# Reading nanobody mutations against a biotin-requiring enzyme

Target, a biotin-requiring enzyme from Eubacteriales (possibly a single domain): MSAEATMMKAEYPGKILDIMVHEGDSITAGQPVVLLEVMKMENELLAPAGGVVEKIHVEKNNSVGAGDVLLTIR

Starting nanobody: EVQLLESGGGEVQPGGSLRLSCAASGFTLSSAAMSWYRQAPGKQREWVSTIPSEVMRSYAESVKGRFTISRDNAKNTLYLQMSSLRAEDTAVYYCAKVKEPDDLFGQGEEDMDYWGQGTLVTVKP

Predicted starting complex, target first:
């Protein structure tokens, strides 16, 4: 098991508008994976690394703070 | 001194694609939020897209799904990849630097402190 897990964290507080992936999906770095509302603007959040979505820590309509983990990518 | 220099404009057919570049000097592009604006003849300048950070992007509704903002930190250059171009996309396109890092997601011209000279995109009918 050589996979290093990458934790994708929110940079800003906001509201989750959409989660565009499911646990078990293969994703690539730079792929849009979460839609976050920050200050009334929709922001696409991009995967920081490629891999498999191991865990999704948030749900649609959740509020998150800066530093909150959104996804774990293995 | 901060300078922004746009390039890549030109004439394209409807449905075509074009990539605009904005070479930045006088600051590190990755440490700033950057925006693209456009101004059609006789109209006010309008917001197109903002890149607040390495992993966040926002777009005006009129360009969502057709335009992609990105940057190359090694070249200190901002990009706007435009596809599925339409006649209403004809405009002078400007890149701009957001004044304050914590003035987060400025969509207003008053939130920008430096502007490029603009590059013309013409989508022929």
């Amino acid at each position: 098991m050589s996979a290093e897990a990458t934790m994708m964290k929110a940079e800003y507080p906001g509201k989750i508008l959409d989660i565009m992936v499911h646990e078990g999906d293969s994703i690539t770095a730079g792929q849009p994976v979460v839609l976050l509302e920050v200050m009334k603007m929709e922001n696409e959040l991009l995967a920081p690394a490629g891999g498999v979505v191991e865990k999704i820590h948030v749900e649609k309509n959740n509020s998150v703070g800066a530093g909150d983990v959104l996804l774990t990518i293995r | 001194e901060v300078q922004l220099l746009e390039s890549g404009g030109g004439e394209v057919q409807p449905g075509g694609s074009l990539r605009l570049s904005c070479a930045a000097s006088g600051f590190t592009l990755s440490s700033a939020a950057m925006s693209w604006y456009r101004q059609a003849p006789g109209k006010q300048r309008e917001w197109v897209s903002t890149i607040p950070s390495e992993v966040m992007r926002s777009y005006a509704e009129s360009v969502k799904g057709r335009f992609t903002i990105s940057r190359d930190n090694a070249k200190n250059t901002l990009y706007l990849q435009m596809s599925s171009l339409r006649a209403e996309d004809t405009a002078v396109y400007y890149c701009a630097k957001v004044k304050e890092p914590d003035d987060l997601f400025g969509q207003g011209e008053e939130d920008m402190d430096y502007w490029g000279q603009g590059t013309l995109v013409t989508v022929k009918p």

The site on the target comprises strand residues Val38 and Met41 through Ala47, with loop residues Glu11, Tyr12, Met39 and Pro48. Numbering is sequential along each chain and follows no antibody scheme. All structures and binding effects here are inferred by computation, not measured.

## 1. Pro52→Asn

Is Pro52→Asn, in the binder's CDR2, a good or bad idea for binding?

A bad idea: predicted binding drops. Neither version has a reliable pose, so contacts cannot explain why. The starting design remains the current lead.

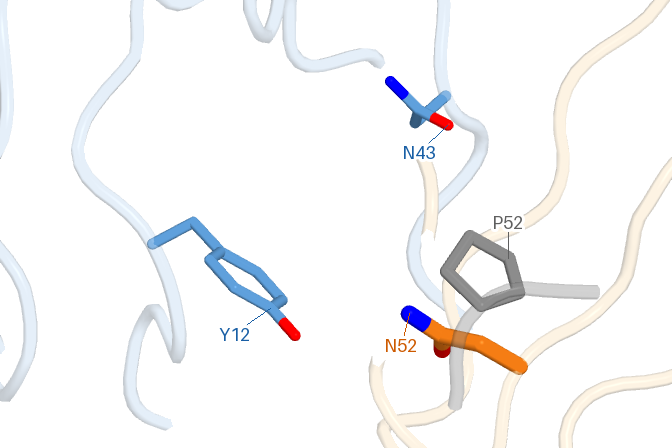
Pro52→Asn near target Tyr12 and Asn43, with the old side chain gray, the new one orange and target residues blue. These views use one predicted model apiece and draw its polar contacts as dashes; the discussion ignores those that don't recur across predictions.

## 2. Ser58→Leu

Is Ser58→Leu, in CDR2, harmful or helpful to the complex?

Harmful, by prediction, and it is dropped. A small hydroxyl gives way to a larger hydrophobic group, but neither design docks convincingly enough to suggest a cause.

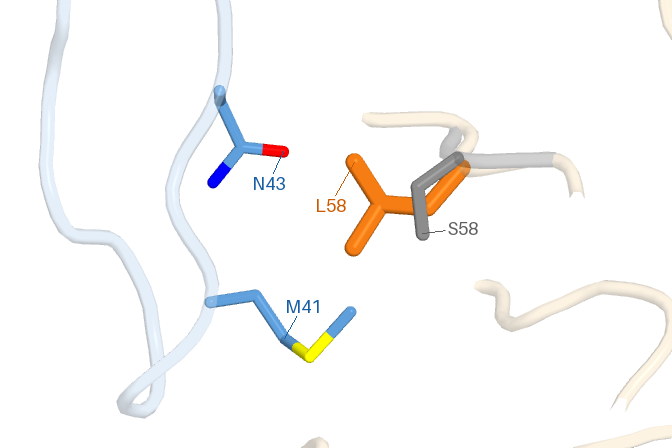
Ser58→Leu near target Met41 and Asn43, with the old binder laid onto the new pose.

## 3. Phe105→Leu

Which binds more strongly, the CDR3 mutant Phe105→Leu or the current lead?

Neither; they are predicted to be about equivalent. Leucine rests against target Tyr12, but the current lead offers no dependable pose for comparison. Phe105 stays.

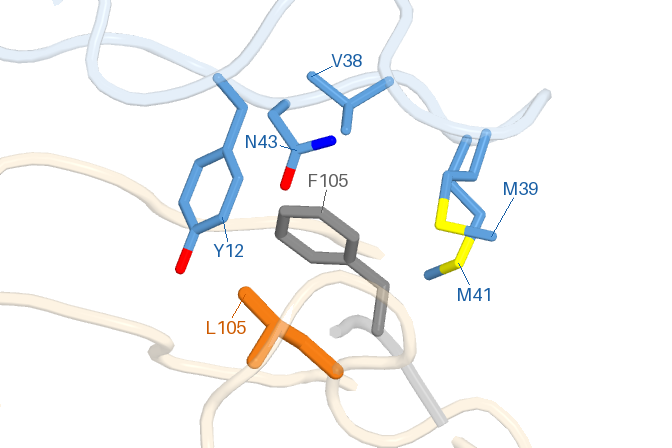
Phe105→Leu near target Tyr12, Val38, Met39 and Met41.

## 4. Leu104→Val

What about Leu104→Val in CDR3: good idea or bad?

Good: predicted affinity rises, and this mutant becomes the current lead. The binder now has a credible pose, with Val104 against target Tyr12. A more compact side chain may fit better beside that ring.

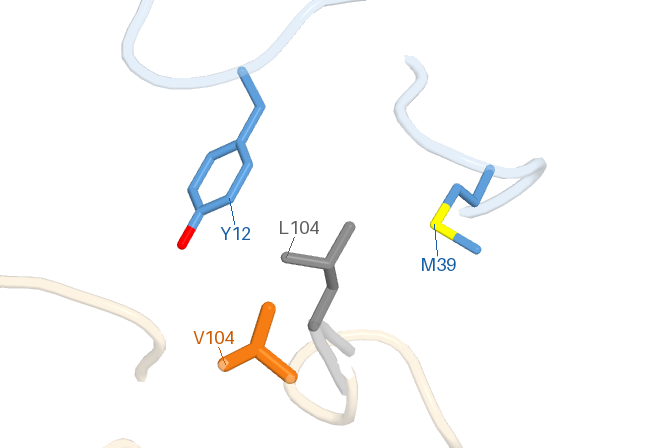
Leu104→Val near target Tyr12 and Met39.

## 5. Glu54→Tyr, Val55→Leu, Ser58→Thr

Do Glu54→Tyr, Val55→Leu and Ser58→Thr, all in CDR2, harm or help the complex?

They harm it greatly in the prediction and are discarded. In the current lead, Val55 forms a backbone-to-backbone hydrogen bond with target Leu46, which Glu54 grazes, while Ser58 skims target Met41, Glu42 and Asn43. The mutant has no reliable pose, and no single mutation can be blamed.

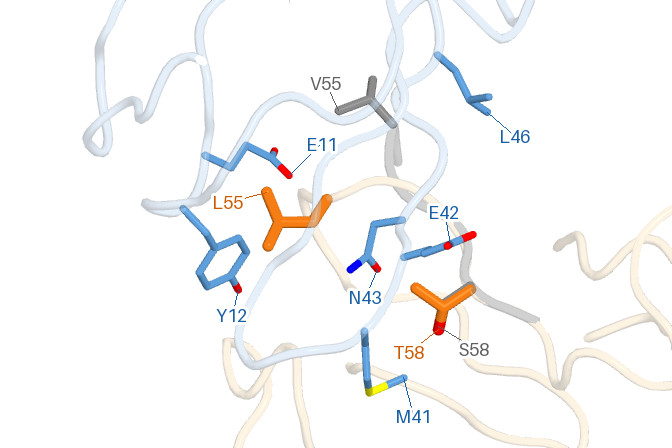
Val55→Leu and Ser58→Thr laid onto the earlier pose, near target Glu11, Met41, Asn43 and Leu46.

## 6. Ser58→Asn

Rank Ser58→Asn against the current lead: which binds more strongly?

The mutant is predicted to, and it takes over. Where serine only brushed the strand, asparagine packs against target Met41 and Asn43 and hydrogen-bonds to the latter. Its longer, polar reach probably outweighs the lost packing between binder Gln107 and target Met41.

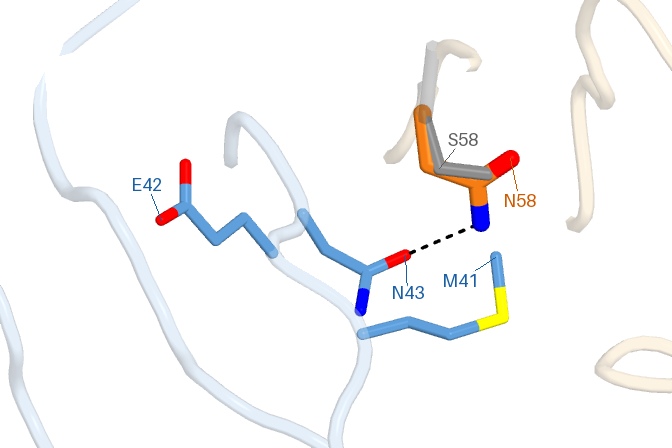
Ser58→Asn near target Met41, Glu42 and Asn43.

## 7. Ser53→Gly, Val55→Tyr, Val104→Pro

Is combining Ser53→Gly and Val55→Tyr in CDR2 with Val104→Pro in CDR3 a good or bad idea?

A good one: computed affinity rises, and all three carry forward.

Gly53 gives up serine's hydrogen bond to target Glu11. Tyr55 keeps valine's contacts, adding packing against target Leu46 and a backbone hydrogen bond to target Glu11. Pro104 sits against target Tyr12, which Val104 only grazes in the previous lead. Elsewhere, binder Pro101 gains a backbone hydrogen bond to target Tyr12, and binder Gln107 again meets target Met41. This mutant alone cannot apportion the credit.

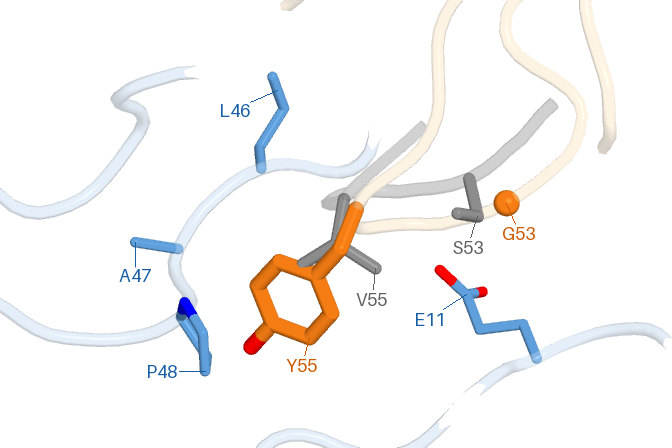
Val55→Tyr and Ser53→Gly near target Glu11, Leu46, Ala47 and Pro48.

## 8. Tyr55→Val

Is the reversal Tyr55→Val harmful or helpful?

Harmful, as modelled, so Tyr55 stays. Valine keeps both backbone hydrogen bonds and the packing against target Glu11, but no longer packs against target Leu46 or Pro48. A broad aromatic ring seems to suit this spot better than a short, branched side chain.

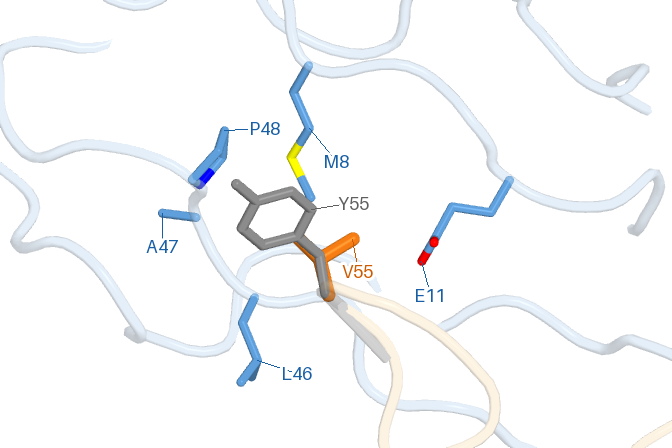
Tyr55→Val near target Met8, Glu11, Leu46 and Pro48.

## 9. Gly53→Ser

Which holds the target more strongly, Gly53→Ser or the current lead?

The mutant appears stronger in the prediction and becomes the current lead. Serine restores the hydrogen bond to target Glu11, which glycine scarcely reaches. That bond may be worth more than the two backbone hydrogen bonds lost, from binder Tyr55 to target Glu11 and from binder Pro101 to target Tyr12.

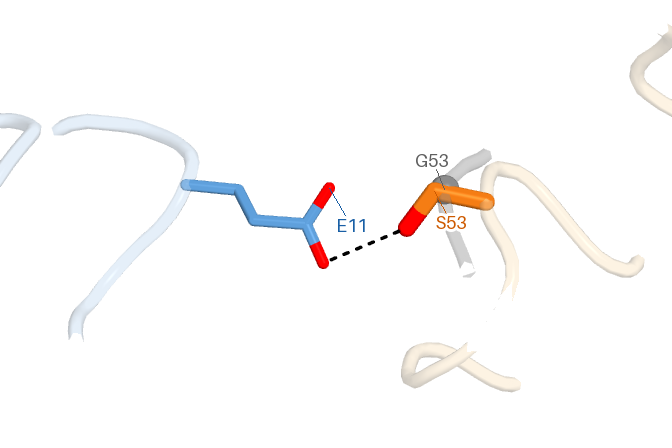
Gly53→Ser near target Glu11.

## 10. Arg57→Ser, Tyr59→Leu, Phe105→Ile

Take Arg57→Ser and Tyr59→Leu in CDR2 with Phe105→Ile in CDR3: good idea or bad?

Bad: predicted binding falls steeply, and the set is dropped. In the current lead, Arg57 pairs its backbone with target Glu44 and lies against target Leu46, while Tyr59 grazes that same glutamate. Phe105 covers a hydrophobic patch of target Tyr12, Val38, Met39 and Met41. Smaller side chains may sacrifice this packing, but the mutant lacks a trustworthy pose and the three effects cannot be separated.

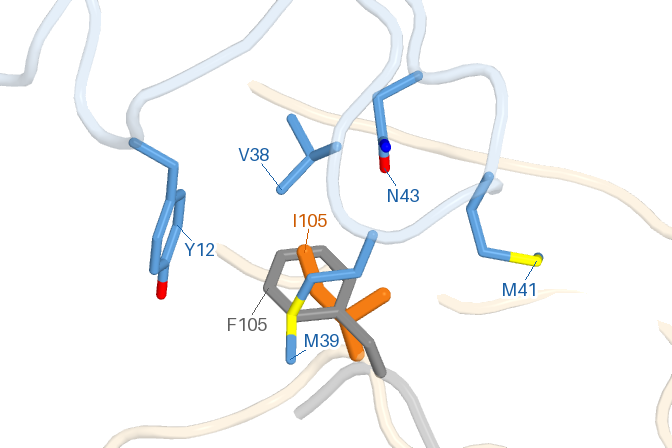
Phe105→Ile near target Tyr12, Val38, Met39 and Met41.

## 11. Tyr59→Trp

Does Tyr59→Trp harm or help the complex?

Neither; it is computed to be roughly neutral, and Tyr59 stays. The larger ring turns a glancing touch on target Glu44 into packing, but covering a charged residue this way may offer little.

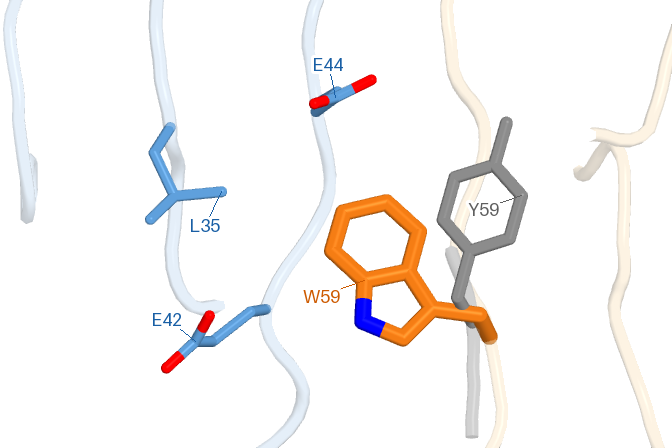
Tyr59→Trp near target Leu35, Glu42 and Glu44.

## 12. Tyr55→Arg, Asn58→Asp, Phe105→Gly

How does a mutant with Tyr55→Arg, Asn58→Asp and Phe105→Gly rank against the current lead?

The current lead is predicted to bind far more strongly and is kept. Its Tyr55 meets target Leu46 and Pro48, its Asn58 bonds to target Asn43, and its Phe105 covers the hydrophobic patch. The mutant cannot be placed reliably. Glycine removes the ring, and aspartate might repel target Glu42, but none of the three mutations is tested alone.

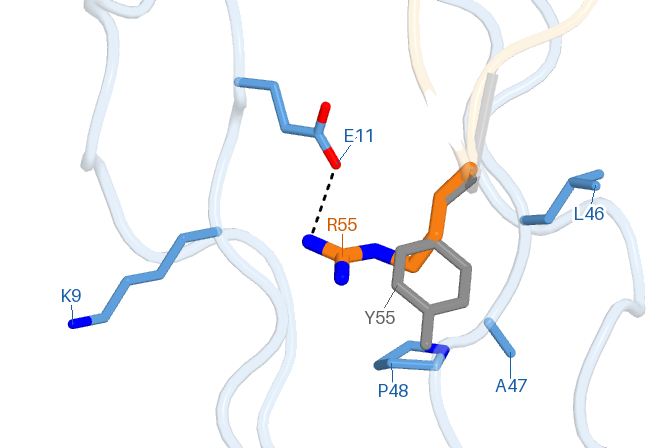
Tyr55→Arg near target Lys9, Glu11, Leu46 and Pro48.

## 13. Asn58→Gly, Phe105→Leu, Gln107→Lys

Are Asn58→Gly, Phe105→Leu and Gln107→Lys together a good or bad idea?

A bad idea: modelled binding drops sharply, and none is kept. Gly58 loses the hydrogen bond to target Asn43, Leu105 packs against target Tyr12 alone, and Lys107 in CDR3 merely brushes target Met39. All three positions stop packing against target Met41, and binder Glu61 comes close to the like-charged target Glu42. The losses may add up, though their shares are unknown.

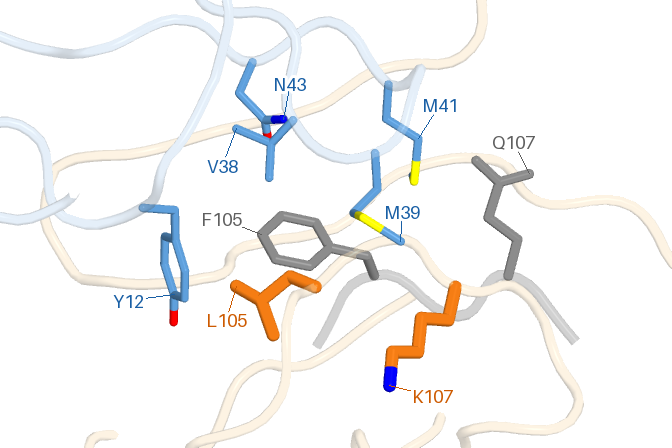
Phe105→Leu and Gln107→Lys near target Tyr12, Val38, Met39 and Met41.

## 14. Tyr55→Val alongside Ser53

With binder Ser53 restored, is Tyr55→Val harmful or helpful?

Harmful again, by prediction, so Tyr55 remains. Valine keeps the backbone bond to target Leu46 and the packing against target Pro48, and even adds packing against target Glu11. The contacts do not explain this loss.

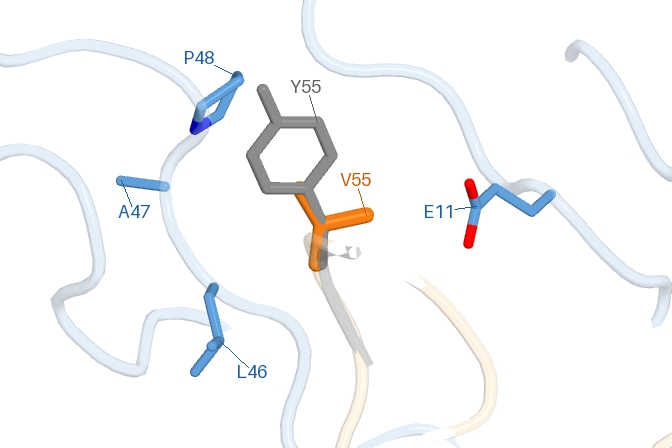
Tyr55→Val near target Glu11, Leu46, Ala47 and Pro48.

## 15. Gln107→Arg

Which binds more strongly, Gln107→Arg or the current lead?

Neither; their predicted binding is similar, and Gln107 stays. Both long side chains lie against target Met41, and the added charge seems to bring nothing.

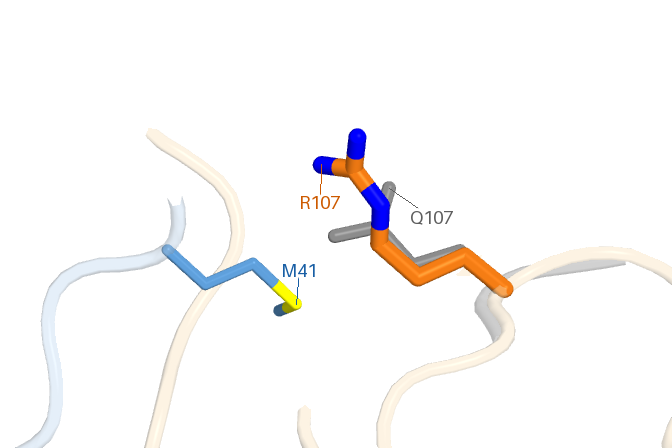
Gln107→Arg near target Met41.

## 16. Pro101→Ala

Is Pro101→Ala, in CDR3, a good or bad idea?

Neither, really: computed binding holds steady, and Pro101 stays. Proline only grazes target Tyr12, and alanine makes no lasting contact. Binder Phe105 also loses its packing against target Met41, at no evident cost.

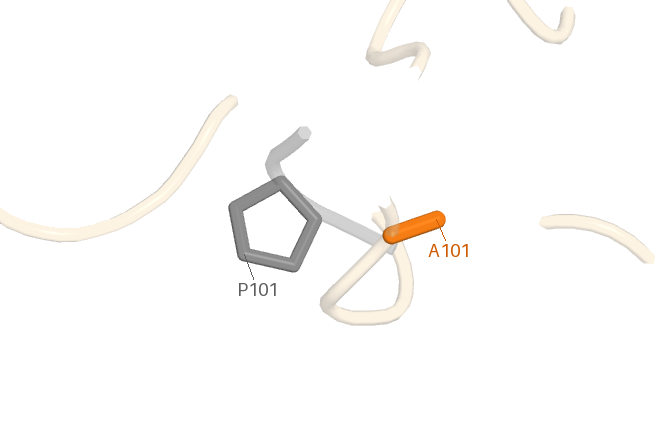
Pro101→Ala, with the old binder laid onto the new pose and no target residue close enough to draw.

## What this target wants from a binder

The best design overall is mutant 9: EVQLLESGGGEVQPGGSLRLSCAASGFTLSSAAMSWYRQAPGKQREWVSTIPSEYMRNYAESVKGRFTISRDNAKNTLYLQMSSLRAEDTAVYYCAKVKEPDDPFGQGEEDMDYWGQGTLVTVKP

It differs from the start by Val55→Tyr, Ser58→Asn and Leu104→Pro, and is predicted to bind far better, through a confidently modelled interface.

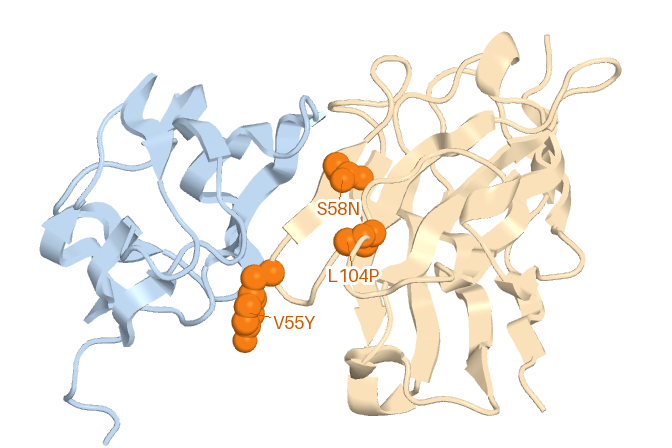
The final complex, with the target pale blue, the binder pale orange and side chains that differ from the start as orange spheres.

The predictions favor a CDR2 that pairs with the target's strand, the backbones of binder Tyr55 and Arg57 bonding to target Leu46 and Glu44 respectively. They prefer tyrosine over valine at 55, a serine at 53 to hydrogen-bond with target Glu11, and an asparagine at 58 to do so with target Asn43. Binder Met56, never varied, nestles against target Glu11, Tyr12, Asn43 and Leu45.

In CDR3, they favor a compact residue at 104 against target Tyr12, although proline is never tested alone. Phe105 spans the hydrophobic patch, but the case for its ring rests on combined mutations, since leucine is neutral in the starting design. Glutamine or arginine at 107 lies against target Met41. So does the unvaried binder framework residue Trp47, while framework Lys64 forms a salt bridge with target Glu42.

Binder positions 59, 101 and 107 tolerate the single mutations tried. The predictions disfavor asparagine at 52, leucine at 58 and, above all, combinations that disturb several strand and patch contacts at once.